Side-chain replacements in a minibinder against a bacterial hydrogenase maturation protease

The target is a bacterial hydrogenase maturation protease, or possibly one domain of it: MQVIAVGNAFCGDDGVGAAVLAQLAAVLETASLRLADLGTDALALVEMLRADEPCVVVDAARMGQAPGTVAAFRPREARLRIRGDGLSLHGLGLAEAFALAGQLGRMPADLLVVGVEPAGVTPGTGLSDAVAAAVPRVVQIIQAEVQRHE

The starting design is a minibinder of 76 residues: MEGYRIDGRIYRNEEERKRRTFRFILDYVEEQIEKGGNKAELLDLLDLLSRLLRREMDDPELRRRIEELERRARRM

Structure prediction before any mutation:
Amino acid sequence: MQVIAVGNAFCGDDGVGAAVLAQLAAVLETASLRLADLGTDALALVEMLRADEPCVVVDAARMGQAPGTVAAFRPREARLRIRGDGLSLHGLGLAEAFALAGQLGRMPADLLVVGVEPAGVTPGTGLSDAVAAAVPRVVQIIQAEVQRHE
Amino acid sequence: MEGYRIDGRIYRNEEERKRRTFRFILDYVEEQIEKGGNKAELLDLLDLLSRLLRREMDDPELRRRIEELERRARRM
């Protein structure tokens, strides 16, 4: 199983994925997990995704909810469309990267996307209190996903 | 901050890593052309790559390679 973070760790809550990876690395039983931080380059997902490897992608997403709100969903189409009311904070969107991976036959059968609502993404800031408090919940979601694949 | 880690490799900057990803996809397209893959799907993929490249960077070498693969795919 892979756990992949997308986001700029130097831009406030856009670093939530990196914080999740750091907490996962500190928790026992990550030996079966492949952790990757792609920074702001969602296009790199095309190389990282494999049809036969379950994957979790963690990203900051504006969903119109309170800061720190966590949502998890599974994309449903070969040409993936992430819902229009969820917006990744990155230039090349996750939808485009997933569409490319689908064209290459690299989309995992088990793909979970975990979005966290940001409070702010100001450069040079750390995580907001609301988003920092959400990190353990995202870790719990990932641990449950790991157990589903044992 | 100077590196991204993908599959255990470190890239010095974001542009270098994006170029590698474009080449990775284009290598796939070339391989499928040689194996007699689906012409329409390959042309759609090349069109998507062309639009993404124009948005992400000005890279004449990658642009020429996309155009060459489009010509080869049309002759399939």

The site is mostly helical, with the target's hydrophobic L43, V46, L100 and L104 lying among its charged D41, E47, E96 and R106. The binder's first helix lays T21, F22, F24, I25 and Y28 across this surface, while its R17 and R20 form salt bridges with target D41 and E47. From the second helix, L48 rests on target L100 and R55 pairs with target E96. All structures and outcomes here are computed rather than measured, each effect coming from a comparison of how predicted interfaces score.

Trial 1. I6->T, in the binder's first strand, scores level with the starting design, which remains the running best. Neither isoleucine nor the smaller, polar threonine holds a steady contact with the target. The pose shifts and binder Y4 leaves target G39, at no evident cost.

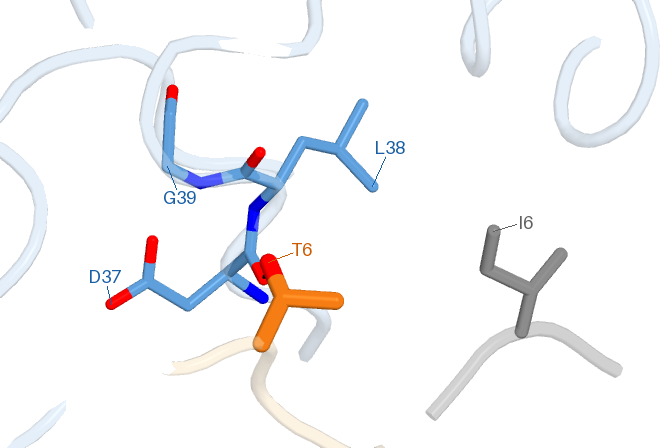
I6->T near target D37, L38 and G39, with the old binder laid onto the new pose, the old side chain gray, the new one orange and target residues blue. Only one of the repeated predictions is pictured each time, with dashes for its possible hydrogen bonds; the discussion ignores those that don't recur across predictions.

Trial 2. K18->Y in the first helix and L45->F in the second are together predicted to weaken binding. Binder K18 lies against target D41, and L45 just grazes target L100, Q103 and L104. The variant cannot be placed with confidence. Either aromatic ring may be too bulky for its position, but their effects cannot be separated.

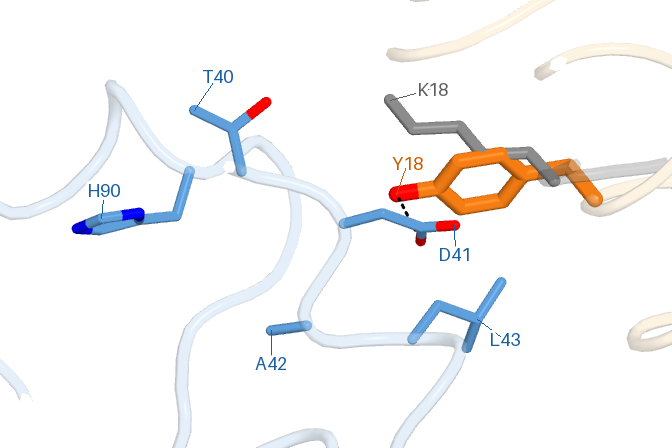
K18->Y beside target T40, D41, L43 and H90.

Trial 3. Y4->H in the first strand, with R17->W and T21->H in the first helix, scores below the running best. All three original residues touch the target: Y4 at target L38 and G39, R17 at target D41, and T21 at target L43 and E47, with a hydrogen bond to the latter. With no reliable pose for the variant, the loss cannot be assigned to one replacement.

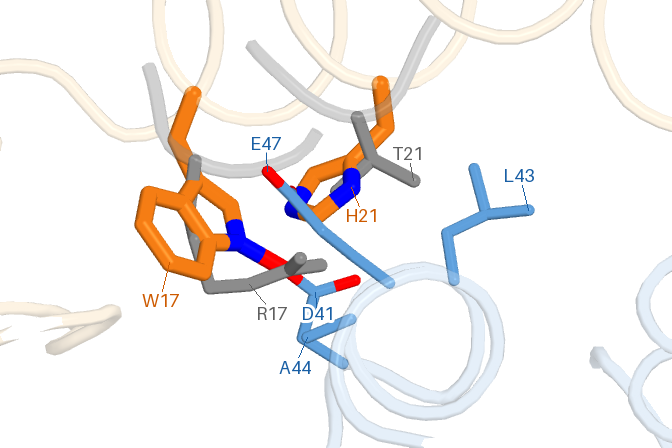
T21->H and R17->W with target D41, L43, A44 and E47.

Trial 4. R5->V, in the first strand, leaves predicted binding about the same and is not kept. Neither side chain engages the target steadily, so the positive charge here seems dispensable. Once again the pose moves and binder Y4 loses its contact with target G39.

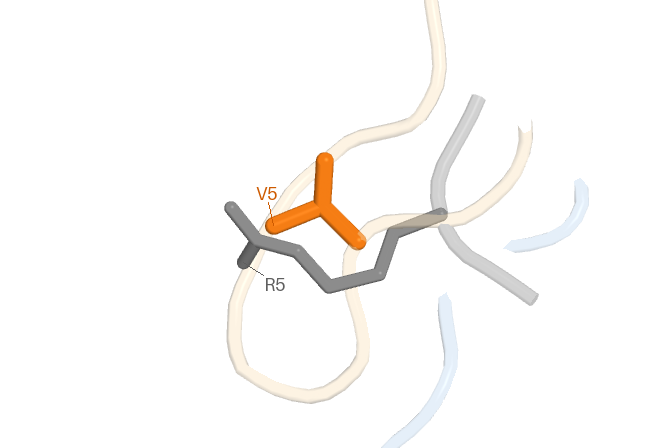
R5->V, with no target residue close enough to draw.

Trial 5. Pairing R5->F with I25->D is predicted to weaken binding. Binder R5 has no steady partner, whereas I25, in the first helix, sits against target V46 and L104. The variant's placement is uncertain. Burying a carboxylate among hydrophobic side chains is costly, which makes the aspartate the likelier cause, though it is not tested alone.

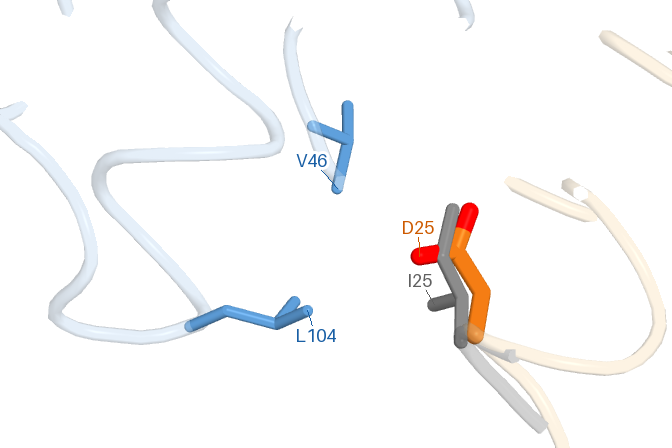
I25->D near target V46 and L104, with the variant laid onto the earlier design's pose.

Trial 6. The combination of R5->H, T21->H and Y28->M scores on a par with the running best and is not carried forward. In a shifted pose, binder H21 keeps a hydrogen bond to target E47, adds one to target D41, and touches target L43 and A44. Binder M28 covers target L104, as the tyrosine does, and reaches target R106, while H5 finds no steady partner. Elsewhere binder L49 gains target L100 and K18 loses target D41. Histidine can therefore fit at position 21, at least in this company.

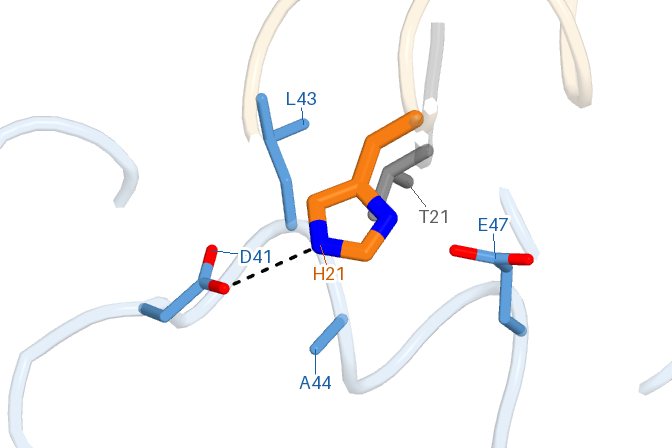
T21->H among target D41, L43, A44 and E47.

Trial 7. With K18->H and F24->Y in the first helix and E41->H in the second, the design scores below the running best. Binder F24 lies across target E47, L104 and R106, K18 meets target D41, and E41 only brushes target Q103. No dependable pose emerges. The tyrosine hydroxyl could be hard to accommodate, but either histidine could also be responsible.

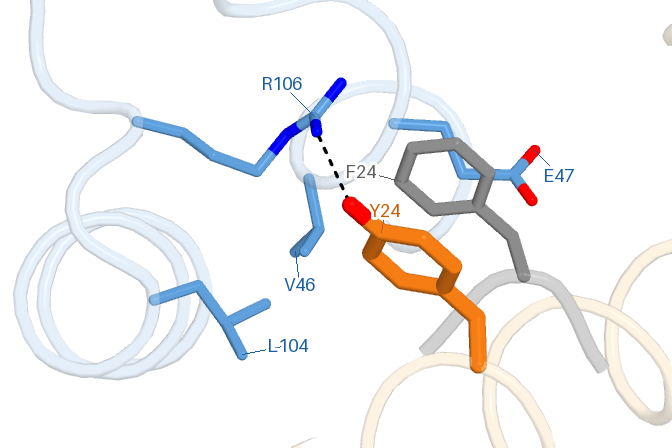
F24->Y with target V46, E47, L104 and R106.

Trial 8. E14->L, in the first helix, is predicted to strengthen binding and becomes the running best. The glutamate hardly reaches target T40 and D41, whereas the leucine settles against that aspartate. The pose shifts, bringing binder L45 onto target Q103. Removing a negative charge beside an acidic loop residue plausibly relieves repulsion, and the added packing may help too.

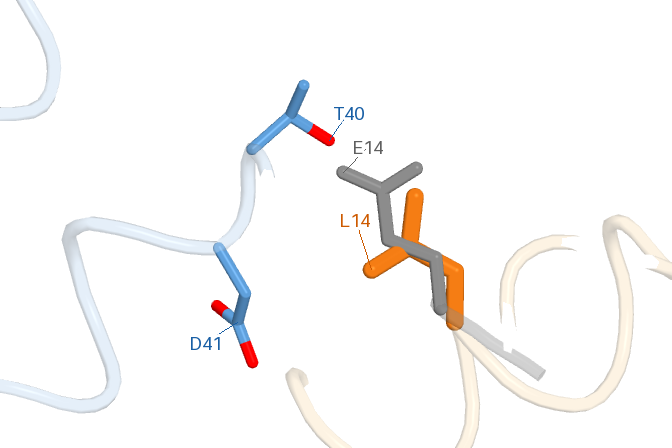
E14->L beside target T40 and D41.

Trial 9. M1->Q at the amino terminus, E34->R in the first helix and L49->T in the second make no appreciable difference to the score. Binder positions 1 and 34 lack steady contacts in both the running best and the variant, and position 49 only skims target L100 with either side chain. These peripheral replacements are not kept.

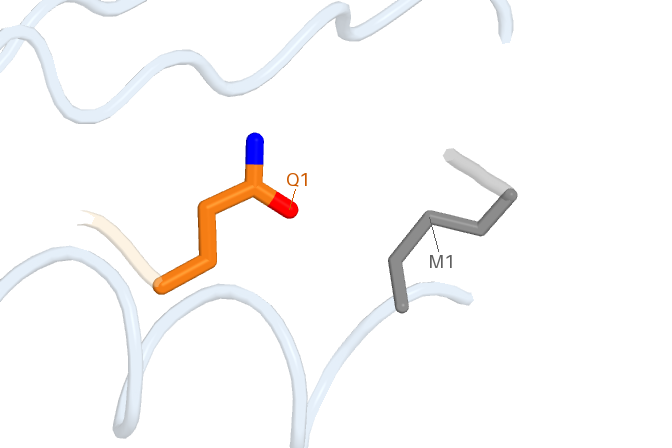
M1->Q, with the old binder laid onto the new pose and no target residue near enough to draw.

Trial 10. The neighbouring first-helix replacements R17->G and K18->Q score above the running best, and both are carried forward. Glycine gives up the salt bridge to target D41 and scarcely touches it, while position 18 switches from target D41 to target L43. The salt bridge is evidently not essential. Packing the uncharged glutamine against a leucine may be the gain, but neither replacement is isolated.

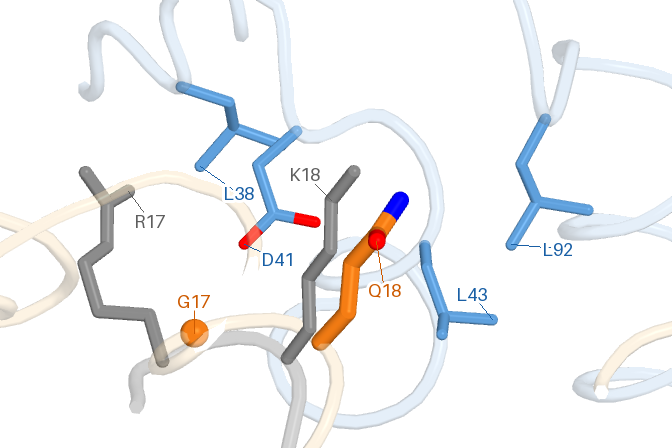
K18->Q and R17->G with target L38, D41, L43 and L92.

Trial 11. R20->H in the first helix, L52->V in the second and D58->T in a loop are predicted to strengthen binding, giving a new running best. Binder R20 by now makes only glancing contact with target E47, and the shorter histidine hydrogen-bonds to it. Binder Y4 also gains a hydrogen bond, to target D41. Meanwhile V52 gives up most of the leucine's packing on target L92, E96 and L100, binder E56 leaves target L92, and position 58 stays without a steady partner. The new hydrogen bonds may outweigh the lost packing, though the credit belongs to the set.

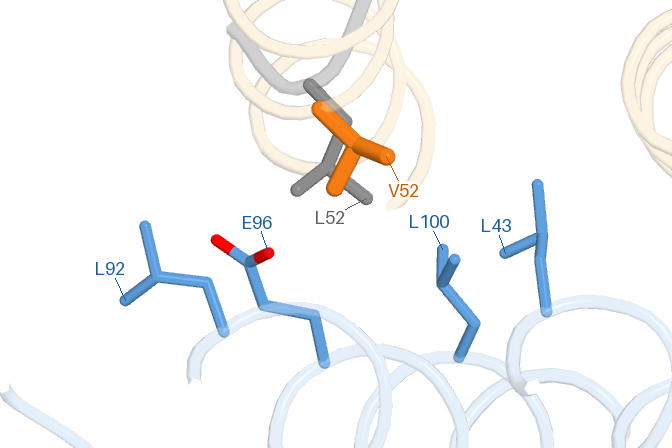
L52->V near target L43, L92, E96 and L100.

Trial 12. R9->H in the second strand, together with L14->Y and I25->M, scores far below the running best. Each replacement disturbs a contact: binder R9 now forms a salt bridge with target E47, L14 rests on target D41, and I25 nestles among target V46, L100 and L104. The variant has no trustworthy pose, so lost charge pairing and poorer fit both remain possible explanations.

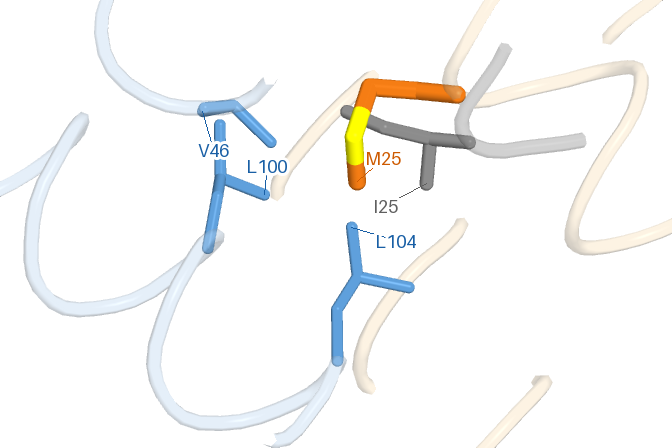
I25->M with target V46, L100 and L104.

Trial 13. Q18->V, F24->K and L48->I are together predicted to weaken binding greatly. In the running best, Q18 touches target L43, F24 spans target E47, L104 and R106, and L48 covers target A99 and L100. The new contacts cannot be read reliably. Lysine removes a ring and would put a positive charge near target R106, while the two beta-branched residues are less suited to helices; any of these could contribute.

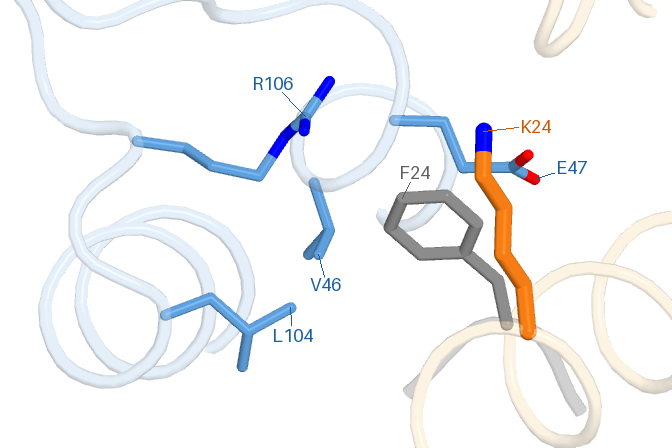
F24->K near target V46, E47, L104 and R106, with the variant laid onto the earlier design's pose.

Trial 14. I25->Y alone scores far below the running best. The isoleucine fits between target V46, L100 and L104, and with tyrosine the binder finds no convincing placement. This hollow probably lacks room for a large ring with a polar tip. A preference for a compact, branched hydrophobic residue would also fit the variants carrying aspartate and methionine here.

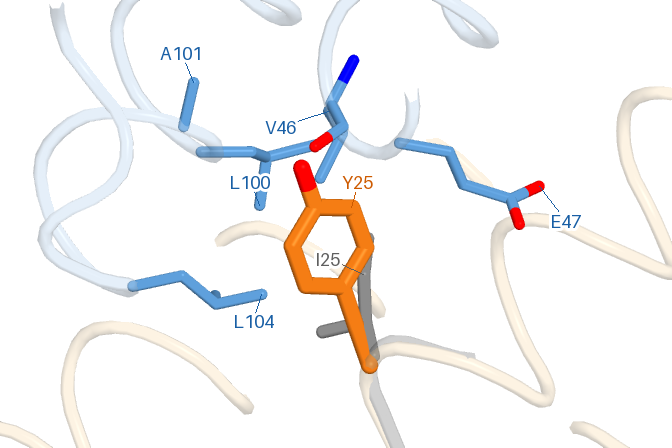
I25->Y near target V46, L100, A101 and L104, with the variant laid onto the earlier design's pose.

Trial 15. The single replacement F24->I is predicted to weaken binding sharply. Phenylalanine offers a broad face to target L104 and the long side chains of target E47 and R106, and without it the pose is uncertain. Since isoleucine is also hydrophobic, the ring's shape and reach appear to matter. The tyrosine and lysine variants are consistent with a need for a nonpolar ring, although both carry other replacements.

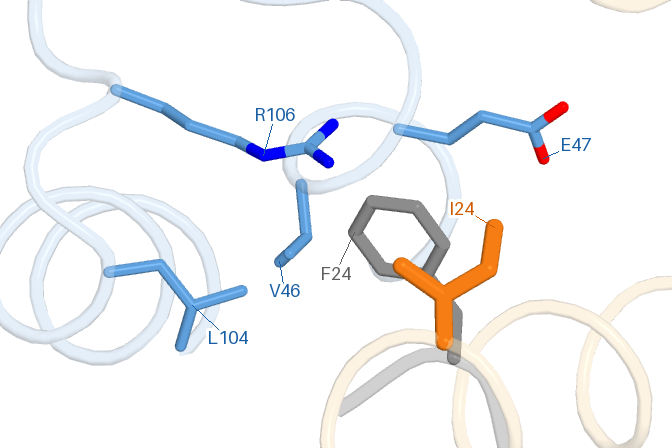
F24->I with target V46, E47, L104 and R106.

Trial 16. L45->I, in the second helix, scores about even with the running best, so the leucine stays. Both isomers lie against target Q103 and L104. A backbone hydrogen bond to target Q103 disappears, as does the contact of binder D7 with target M48, and neither seems to count for much while the packing remains.

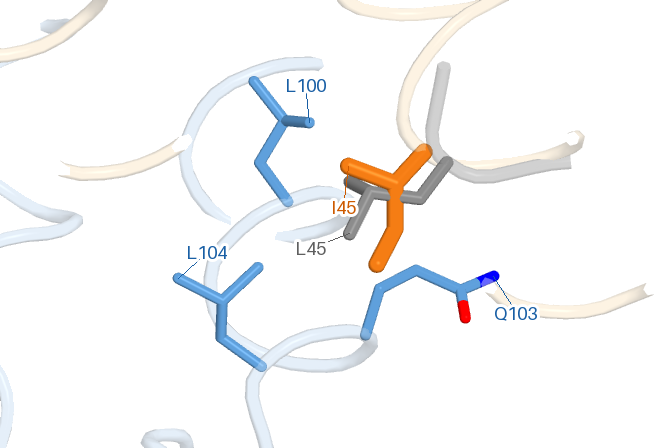
L45->I beside target L100, Q103 and L104.

Trial 17. E56->H, in the second helix, scores above the running best and is kept. The glutamate has no steady contact, whereas histidine leans on target L43 and hydrogen-bonds to target E96. Binder V52 gains packing against target L43 and L100 as binder F22 lets go of the former. The likely benefit is the exchange of a like charge near target E96 for a ring that can both pack and donate a hydrogen bond.

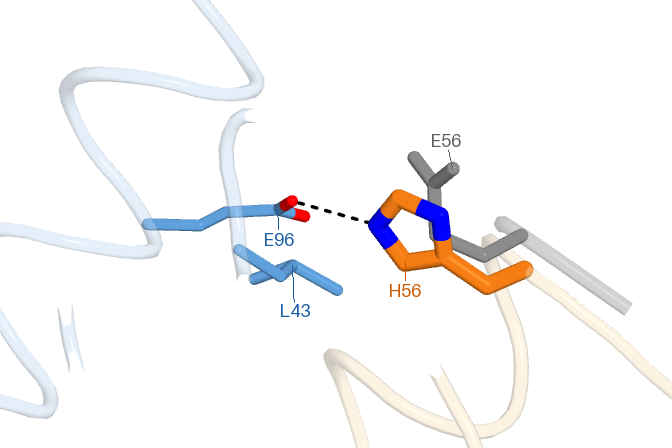
E56->H with target L43 and E96.

Trial 18. R23->N, R55->H and E68->A, one in each helix, leave predicted binding essentially unchanged and are not adopted. Binder positions 23 and 68 make no steady contact before or after. Binder R55 lies along target L92 and E96 and forms a salt bridge with the latter, which histidine replaces with a hydrogen bond. Binder F22 regains target L43 while F24 loses target L104. A hydrogen bond may thus suffice at position 55.

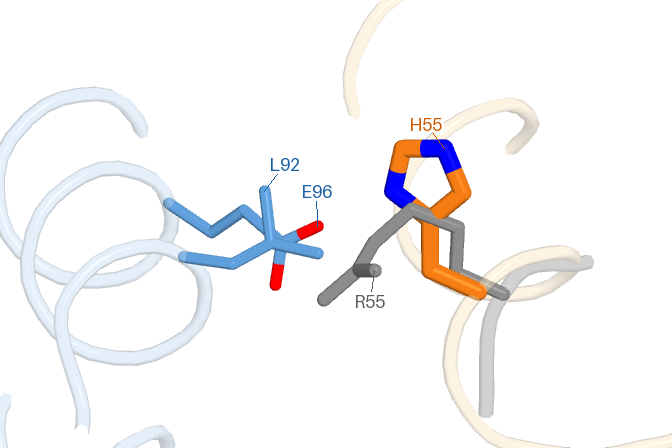
R55->H beside target L92 and E96.

The best design overall is that of trial 17, which carries E14->L, R17->G, K18->Q, R20->H, L52->V, E56->H and D58->T. It scores far above the start, and its interface is predicted with confidence.

Its sequence is: MEGYRIDGRIYRNLEEGQRHTFRFILDYVEEQIEKGGNKAELLDLLDLLSRVLRRHMTDPELRRRIEELERRARRM

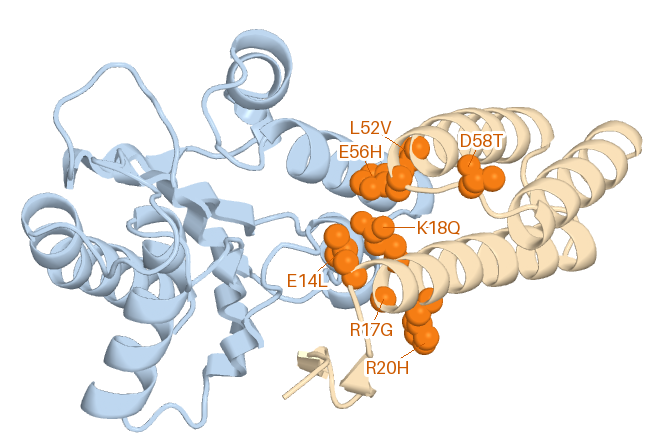
The final complex, with the target pale blue, the binder pale orange and the side chains that differ from the start as orange spheres.

Against this target, the predictions favor a closely fitted hydrophobic centre. Binder position 24 calls for phenylalanine against target E47, L104 and R106, and position 25 for isoleucine among target V46, L100 and L104. Around them, binder Y28, L45, L48, L49 and V52 cover the target helix from E96 to L104. There is some latitude here: isoleucine is tolerated at 45, as are methionine at 28 and threonine at 49 within combinations.

At the acidic rim, the predictions favor hydrogen-bond donors and uncharged packing. Binder Y4 and L14 meet target D41, H20 and T21 meet target E47, and R55 and H56 meet target E96, while binder Q18 lies on nearby target L43. Not every salt bridge needs preserving. The things to avoid are glutamate at binder positions 14 and 56, loss of the ring at 24, and a bulky aromatic or, probably, a charge at 25.